Antibody variants against a bacterial DUF1476 domain-containing protein

The target is a bacterial DUF1476 domain-containing protein: MSSFNDRKDAFENKFAHDEGLRFRVEARTCKLFGLWVAEQLGLNGADATTYAGEVVAANLEEAGFDDVKRKVRPDIDAKGLDISDHMLDTMLDQFAQTAKEQIMAE

The starting antibody Fv, numbered sequentially along each chain: VH: QITLKESGPTLVKPTQTLTLTCTVSGFSLEPGFINWIRQPPGKALEWLGVIYRYNPPAYNAAFMSRLTITKDNSKNQVVLTMNNMDPVDTATYYCARTIFDDIKLPGPYWGQGTLVTVSS VL: DIQMTQSPSSLSASVGDRVTITCKASQHSNFFFAWYQQKPGKAPKLLIYDTDKLETGVPDRFSGSGYGTDFTFTISSLQPEDIATYFCQHLGRRTLTFGQGTKLEIK

All structures and binding effects described here come from computation, and none has been measured.

The first variant, H:Asn55His + L:Asn30Leu, has reduced predicted binding (H: and L: mark the antibody's heavy and light chains; target residues have no prefix). In the starting design, H:Asn55 hydrogen-bonds to Glu54 and Lys71, while L:Asn30 rests against Gly20 and Phe23. The variant cannot be placed reliably on the target, so loss of those hydrogen bonds is only a possible cause. The starting design remains the parent, the best design so far and the base for new edits.

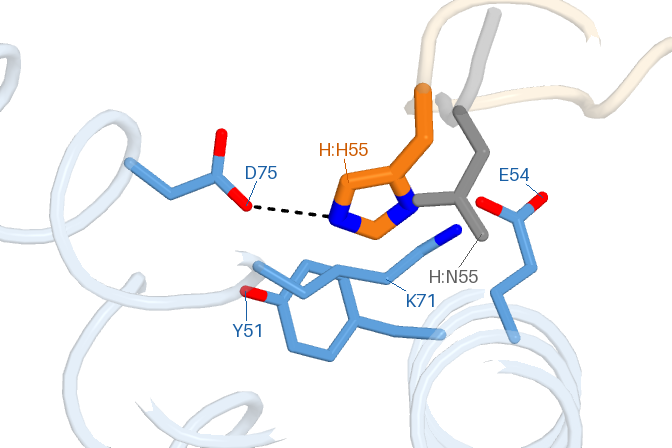
H:Asn55His beside target Glu54 and Lys71, with the old side chain gray, the new one orange and target residues blue. Only one of the repeated predictions is pictured each time, with dashes for its possible hydrogen bonds; the discussion ignores those that don't recur across predictions.

With H:Arg53Lys + L:Asp50Gln, the predicted effect is positive. H:Lys53 keeps the positive charge, the salt bridge to Asp47 and the contact with Thr50. L:Gln50 gives up a salt bridge to Arg24 and simply lies against it. Elsewhere, H:Asp101 trades a backbone hydrogen bond to Lys31 for a salt bridge, which may help, although neither edit can be credited alone. Both are carried forward.

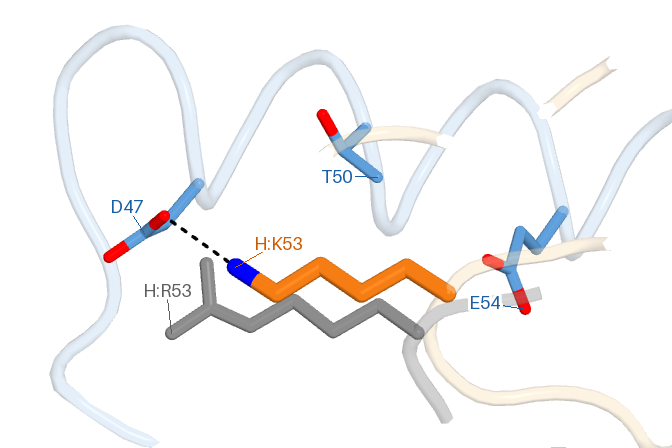
H:Arg53Lys with target Asp47, Thr50 and Glu54.

L:Arg94Trp leaves predicted binding essentially unchanged. In this parent, L:Arg94 leans on Glu61 without forming a salt bridge, and tryptophan does the same. A contact that makes little use of charge can apparently be supplied by either large side chain. The parent keeps arginine.

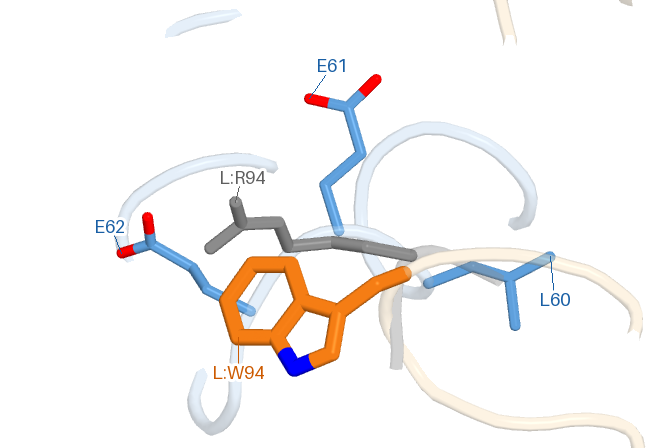
L:Arg94Trp near target Leu60, Glu61 and Glu62.

The predicted effect of L:Arg93Lys is about neutral. L:Arg93 lies against Glu61 and Glu62, whereas lysine keeps the Glu61 contact, adds a backbone hydrogen bond to it and leaves Glu62. The charge is conserved, and the gains and losses may roughly cancel. The edit is not kept.

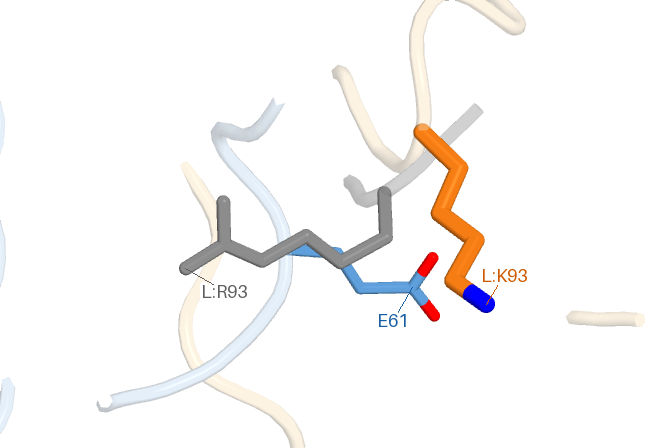
L:Arg93Lys at target Glu61, with the old binder laid onto the new pose.

For H:Tyr54Phe + L:Phe31His, predicted binding is improved. H:Phe54 retains the tyrosine's contacts with Thr50, Tyr51 and Glu54 and also reaches Leu43 and Asp47. Removing the hydroxyl plausibly lets the ring settle against the nonpolar parts of this patch. L:Phe31 only grazes Phe23, and histidine is similarly peripheral, brushing Glu19 and Phe23. The heavy-chain edit changes the contacts more, but the two contributions are not separated. This variant becomes the parent.

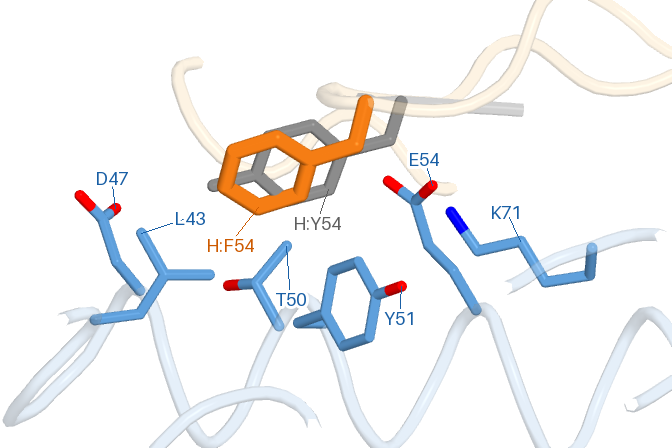
H:Tyr54Phe among target Leu43, Asp47, Thr50, Tyr51 and Glu54.

H:Phe33Leu + L:Asn30Gly makes little difference to predicted binding. H:Phe33 covers Thr50, Gly53 and Glu54, while leucine only just reaches Glu54. Glycine likewise gives up most of L:Asn30's contact with Phe23. The contacts do not explain why this lost packing is tolerated. The parent stays as it is.

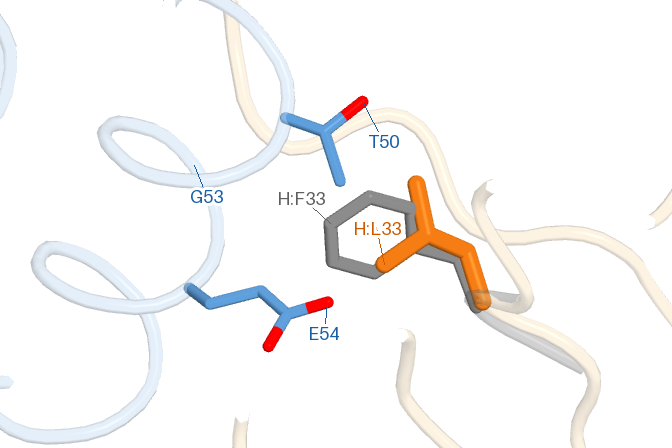
H:Phe33Leu opposite target Thr50, Gly53 and Glu54.

Combining L:His31Phe + L:Gln50Asp + L:Arg93Asn has a negative predicted effect. Locally the changes look attractive: L:Phe31 sits more closely against Phe23, L:Asp50 restores the Arg24 salt bridge, and L:Asn93 replaces a Glu62 contact with a hydrogen bond between its backbone and that of Leu60. However, H:Pro31 loses Thr50 and L:Phe32 loses Arg24. These losses may contribute, but the contacts offer no clear explanation, and the variant is set aside.

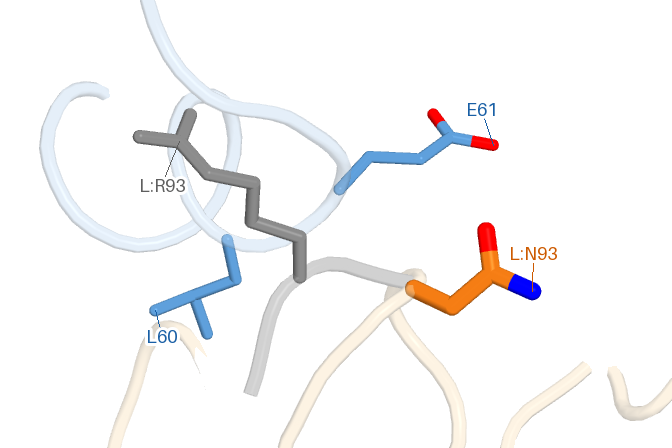
L:Arg93Asn near target Leu60 and Glu61, with the old binder superimposed on the new pose.

Combining H:Gly107Ser + L:Gln50Asp + L:Arg93Asn has a positive predicted effect. L:Asn93 again exchanges Glu62 for the backbone bond to Leu60, and here it also touches Glu61. L:Asp50, like the glutamine it replaces, hardly reaches Arg24. Neither H:Gly107 nor H:Ser107 makes a consistent target contact, yet the pose shifts, bringing H:Phe100 against Lys31 and H:Phe33 against Ala57.

Compared with the previous variant, this one both adds H:Ser107 and retains L:His31, so either could account for the difference. Serine might act indirectly by restricting the backbone of the third heavy-chain binding loop, CDR-H3. All three edits pass into the parent.

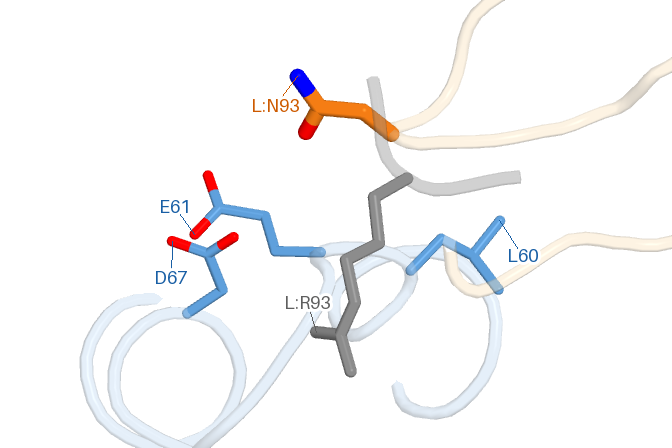
L:Arg93Asn with target Leu60, Glu61 and Asp67, the old binder overlaid on the new pose.

H:Ile103Asp improves predicted binding. The isoleucine lies among Arg24, Ala27, Arg28 and Lys31, a hydrophobic side chain on a strongly basic stretch of helix. Aspartate stays against Arg28 and Lys31 and forms a salt bridge with Arg28. In addition, H:Leu105 gains contact with Gly53, and L:Asn30 hydrogen-bonds to the Asn59 backbone. Because the edit is made alone, the gain belongs to it, with charge complementarity the likely reason. It is carried forward.

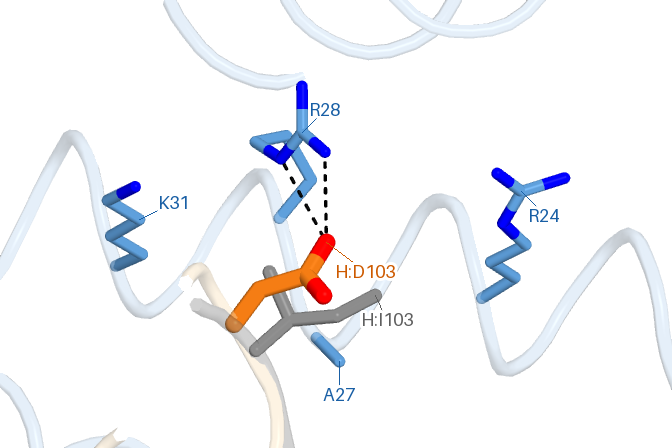
H:Ile103Asp among target Arg24, Ala27, Arg28 and Lys31.

With H:Phe33Arg + H:Lys53Tyr, predicted binding is greatly reduced. In the parent, H:Phe33 lies over Gly53 and Glu54, and H:Lys53 pairs with Asp47. No dependable pose emerges for the variant, leaving only chemical inference: tyrosine cannot form that salt bridge, and arginine brings a charge that is costly to bury where a ring lay against the helix. Neither edit is kept.

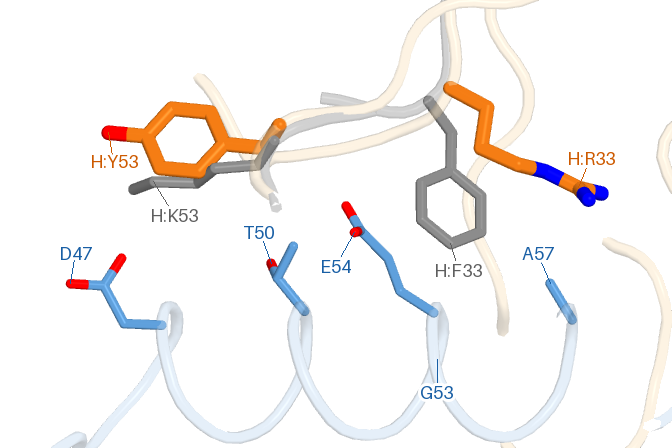
H:Phe33Arg + H:Lys53Tyr with target Asp47, Thr50, Gly53 and Glu54.

The predicted effect of H:Phe33Leu + H:Tyr52Asp + H:Phe100Ile is strongly negative. H:Leu33 makes no lasting contact, and H:Asp52 puts a negative charge beside Glu54, where tyrosine packed. H:Phe100 spans Lys31, Thr49, Ala52, Gly53 and Val56, but isoleucine meets only Val56 and Ala57. The pose shifts, and H:Asn55 loses its hydrogen bond to the Glu54 backbone. Repulsion and lost aromatic packing may both contribute. The parent is retained.

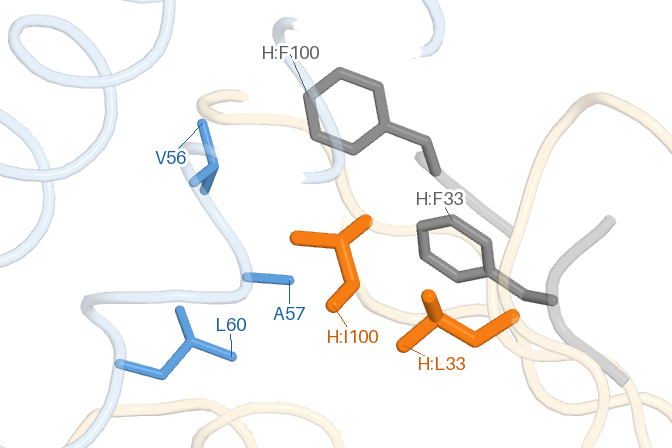
H:Phe33Leu + H:Phe100Ile with target Val56, Ala57 and Leu60, the old binder laid onto the new pose.

On its own, H:Phe33Glu sharply reduces predicted binding. Glutamate does not maintain the ring's contacts with Gly53 and Glu54, the antibody shifts, and H:Phe100 comes away from Lys31, Thr49 and Ala52. A glycine in a helix leaves a shallow surface that a ring can cover. A carboxylate probably suits that surface poorly and may also be repelled by Glu54. The parent keeps H:Phe33.

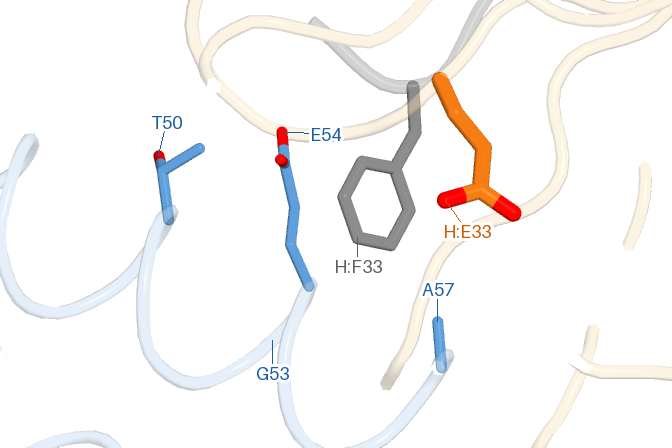
H:Phe33Glu facing target Thr50, Gly53, Glu54 and Ala57.

Applied to the current parent, H:Phe33Leu + L:Asn30Gly reduces predicted binding, although the same pair was neutral earlier. L:Asn30 now touches Phe23 and Leu60 and hydrogen-bonds to Glu26 and the Asn59 backbone, and glycine preserves only a faint contact with Phe23. H:Leu33 has no stable contact, and H:Phe100 again loses Lys31, Thr49 and Ala52. The cost of an edit depends on its background, and this parent seems to have more to lose. The pair is not adopted.

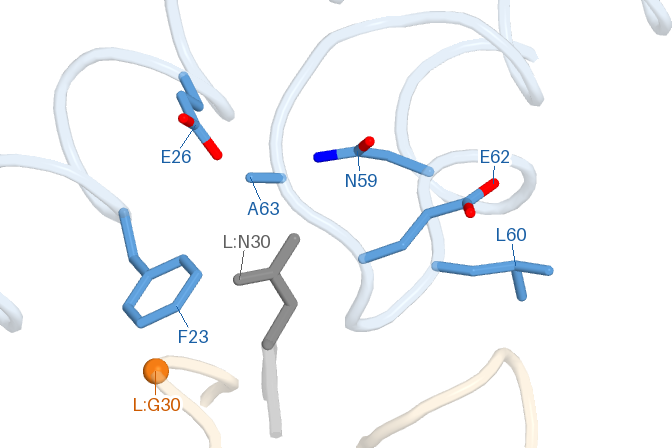
L:Asn30Gly near target Phe23, Glu26, Asn59 and Leu60.

H:Asn55Tyr + H:Asp103Trp has a large negative predicted effect. H:Tyr55 rests against Ala58 and Lys71 and keeps its own backbone bond to Glu54, but lacks the asparagine's side-chain hydrogen bonds. H:Trp103 contacts Arg24 in place of Arg28 and Lys31, and the salt bridge is gone. Added bulk appears to be a poor substitute for matched polar groups, though each edit's share is unknown. The parent stands.

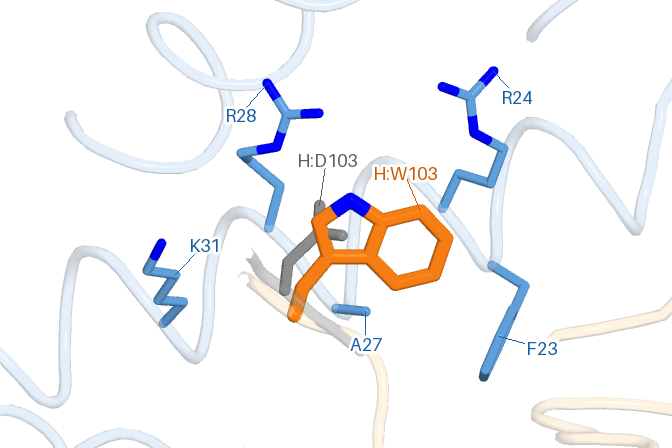
H:Asp103Trp with target Arg24, Ala27, Arg28 and Lys31.

For H:Phe33His + L:His28Asn, predicted binding is much reduced. H:His33 gains a hydrogen bond to Glu54 but no longer covers Gly53, and L:Asn28 touches Glu19 without the hydrogen bond that histidine made. H:Phe100 once more loses Lys31, Thr49 and Ala52, a recurring pattern that suggests H:Phe33 helps to position it. Both edits are dropped.

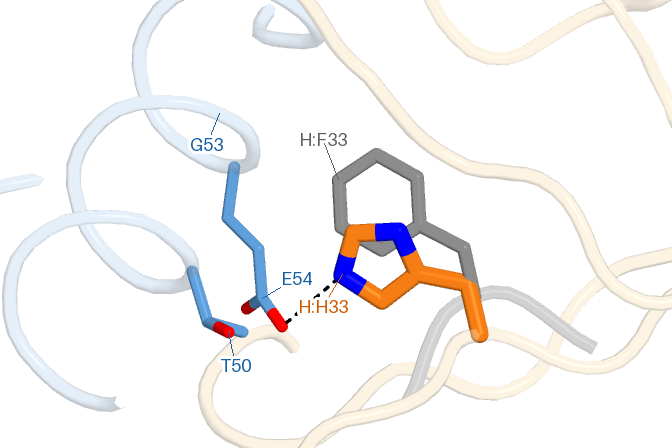
H:Phe33His beside target Thr50, Gly53 and Glu54.

H:Phe33Leu + H:Asn55Gly greatly reduces predicted binding. Leucine again fails to hold Gly53 and Glu54, while H:Gly55 merely skims Glu54 and Lys71, where asparagine made hydrogen bonds. The drop is larger than when H:Phe33Leu accompanies L:Asn30Gly on this parent, which suggests that H:Asn55 is the harder asparagine to spare. The parent is unchanged.

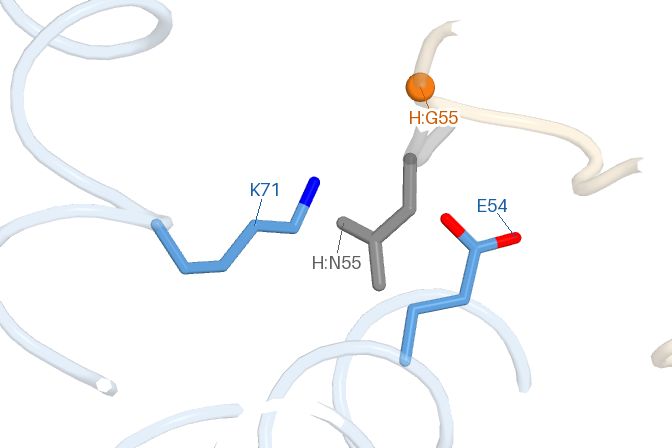
H:Asn55Gly with target Glu54 and Lys71.

With H:Phe54Val + H:Phe100Tyr + H:Asp102Leu, the predicted effect is strongly negative. The modelled complex is too uncertain to read, so the parent's contacts must guide the interpretation. Valine probably cannot cover the patch around Leu43 and Tyr51 as H:Phe54 does, and an added hydroxyl may crowd the site of H:Phe100. Leucine cannot replace H:Asp102's salt bridges to Arg28 and Lys31. Any of these could contribute, and none of the edits is kept.

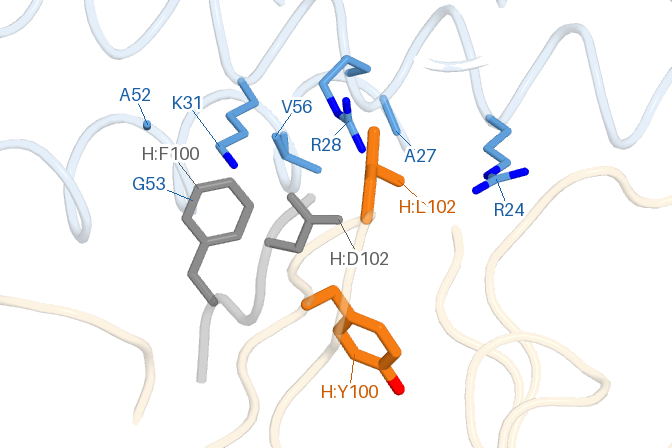
H:Phe100Tyr + H:Asp102Leu near target Arg28, Lys31, Ala52, Gly53 and Val56, with the variant laid onto the parent's pose.

The best design overall is the parent formed by adding H:Ile103Asp, and its predicted binding is greatly improved over the start. It carries H:Arg53Lys + H:Tyr54Phe + H:Ile103Asp + H:Gly107Ser + L:Phe31His + L:Arg93Asn, with L:Asp50 back as it began, and its interface is modelled with confidence.

Its sequence is: VH: QITLKESGPTLVKPTQTLTLTCTVSGFSLEPGFINWIRQPPGKALEWLGVIYKFNPPAYNAAFMSRLTITKDNSKNQVVLTMNNMDPVDTATYYCARTIFDDDKLPSPYWGQGTLVTVSS VL: DIQMTQSPSSLSASVGDRVTITCKASQHSNHFFAWYQQKPGKAPKLLIYDTDKLETGVPDRFSGSGYGTDFTFTISSLQPEDIATYFCQHLGNRTLTFGQGTKLEIK

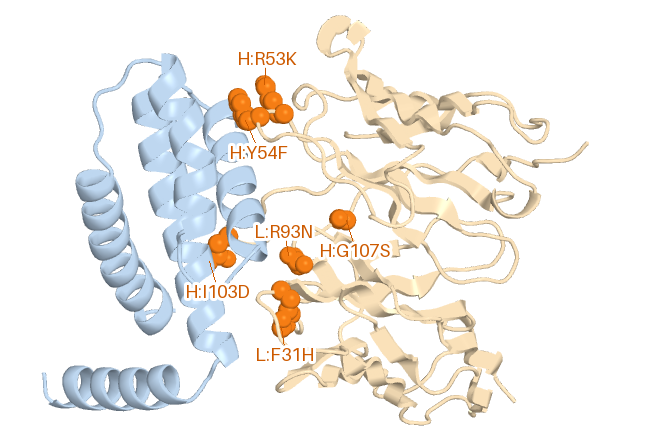
The whole final complex, with the target pale blue, the binder pale orange and side chains that differ from the start as orange spheres.

Against this target, the predictions favor aromatic packing along the helix that carries Gly53. H:Phe33 and H:Phe100 cover the area around that glycine, H:Tyr52 rests on Glu54, and H:Phe54 extends toward Leu43 and Tyr51. Around these rings they favor matched polar groups: H:Lys53 for Asp47, H:Asn55 for hydrogen bonds to Glu54 and Lys71, and H:Asp102 and H:Asp103 for the basic patch at Arg28 and Lys31. Single edits support H:Asp103 over isoleucine and H:Phe33 over glutamate, while the other preferences are inferred from combined edits and contacts.

On the light chain, the favored design has L:Phe32 and L:Leu91 against Leu60, with hydrogen bonds from L:His28 to Glu19, L:Asn30 to Glu26 and Asn59, and the L:Asn93 backbone to Leu60. Light-chain positions 93 and 94 tolerate some variation, at least in an early parent. The predictions argue against placing acidic side chains near Glu54, replacing the central phenylalanines once the surrounding contacts are established, and exchanging well-paired asparagines or aspartates for glycine or bulky groups.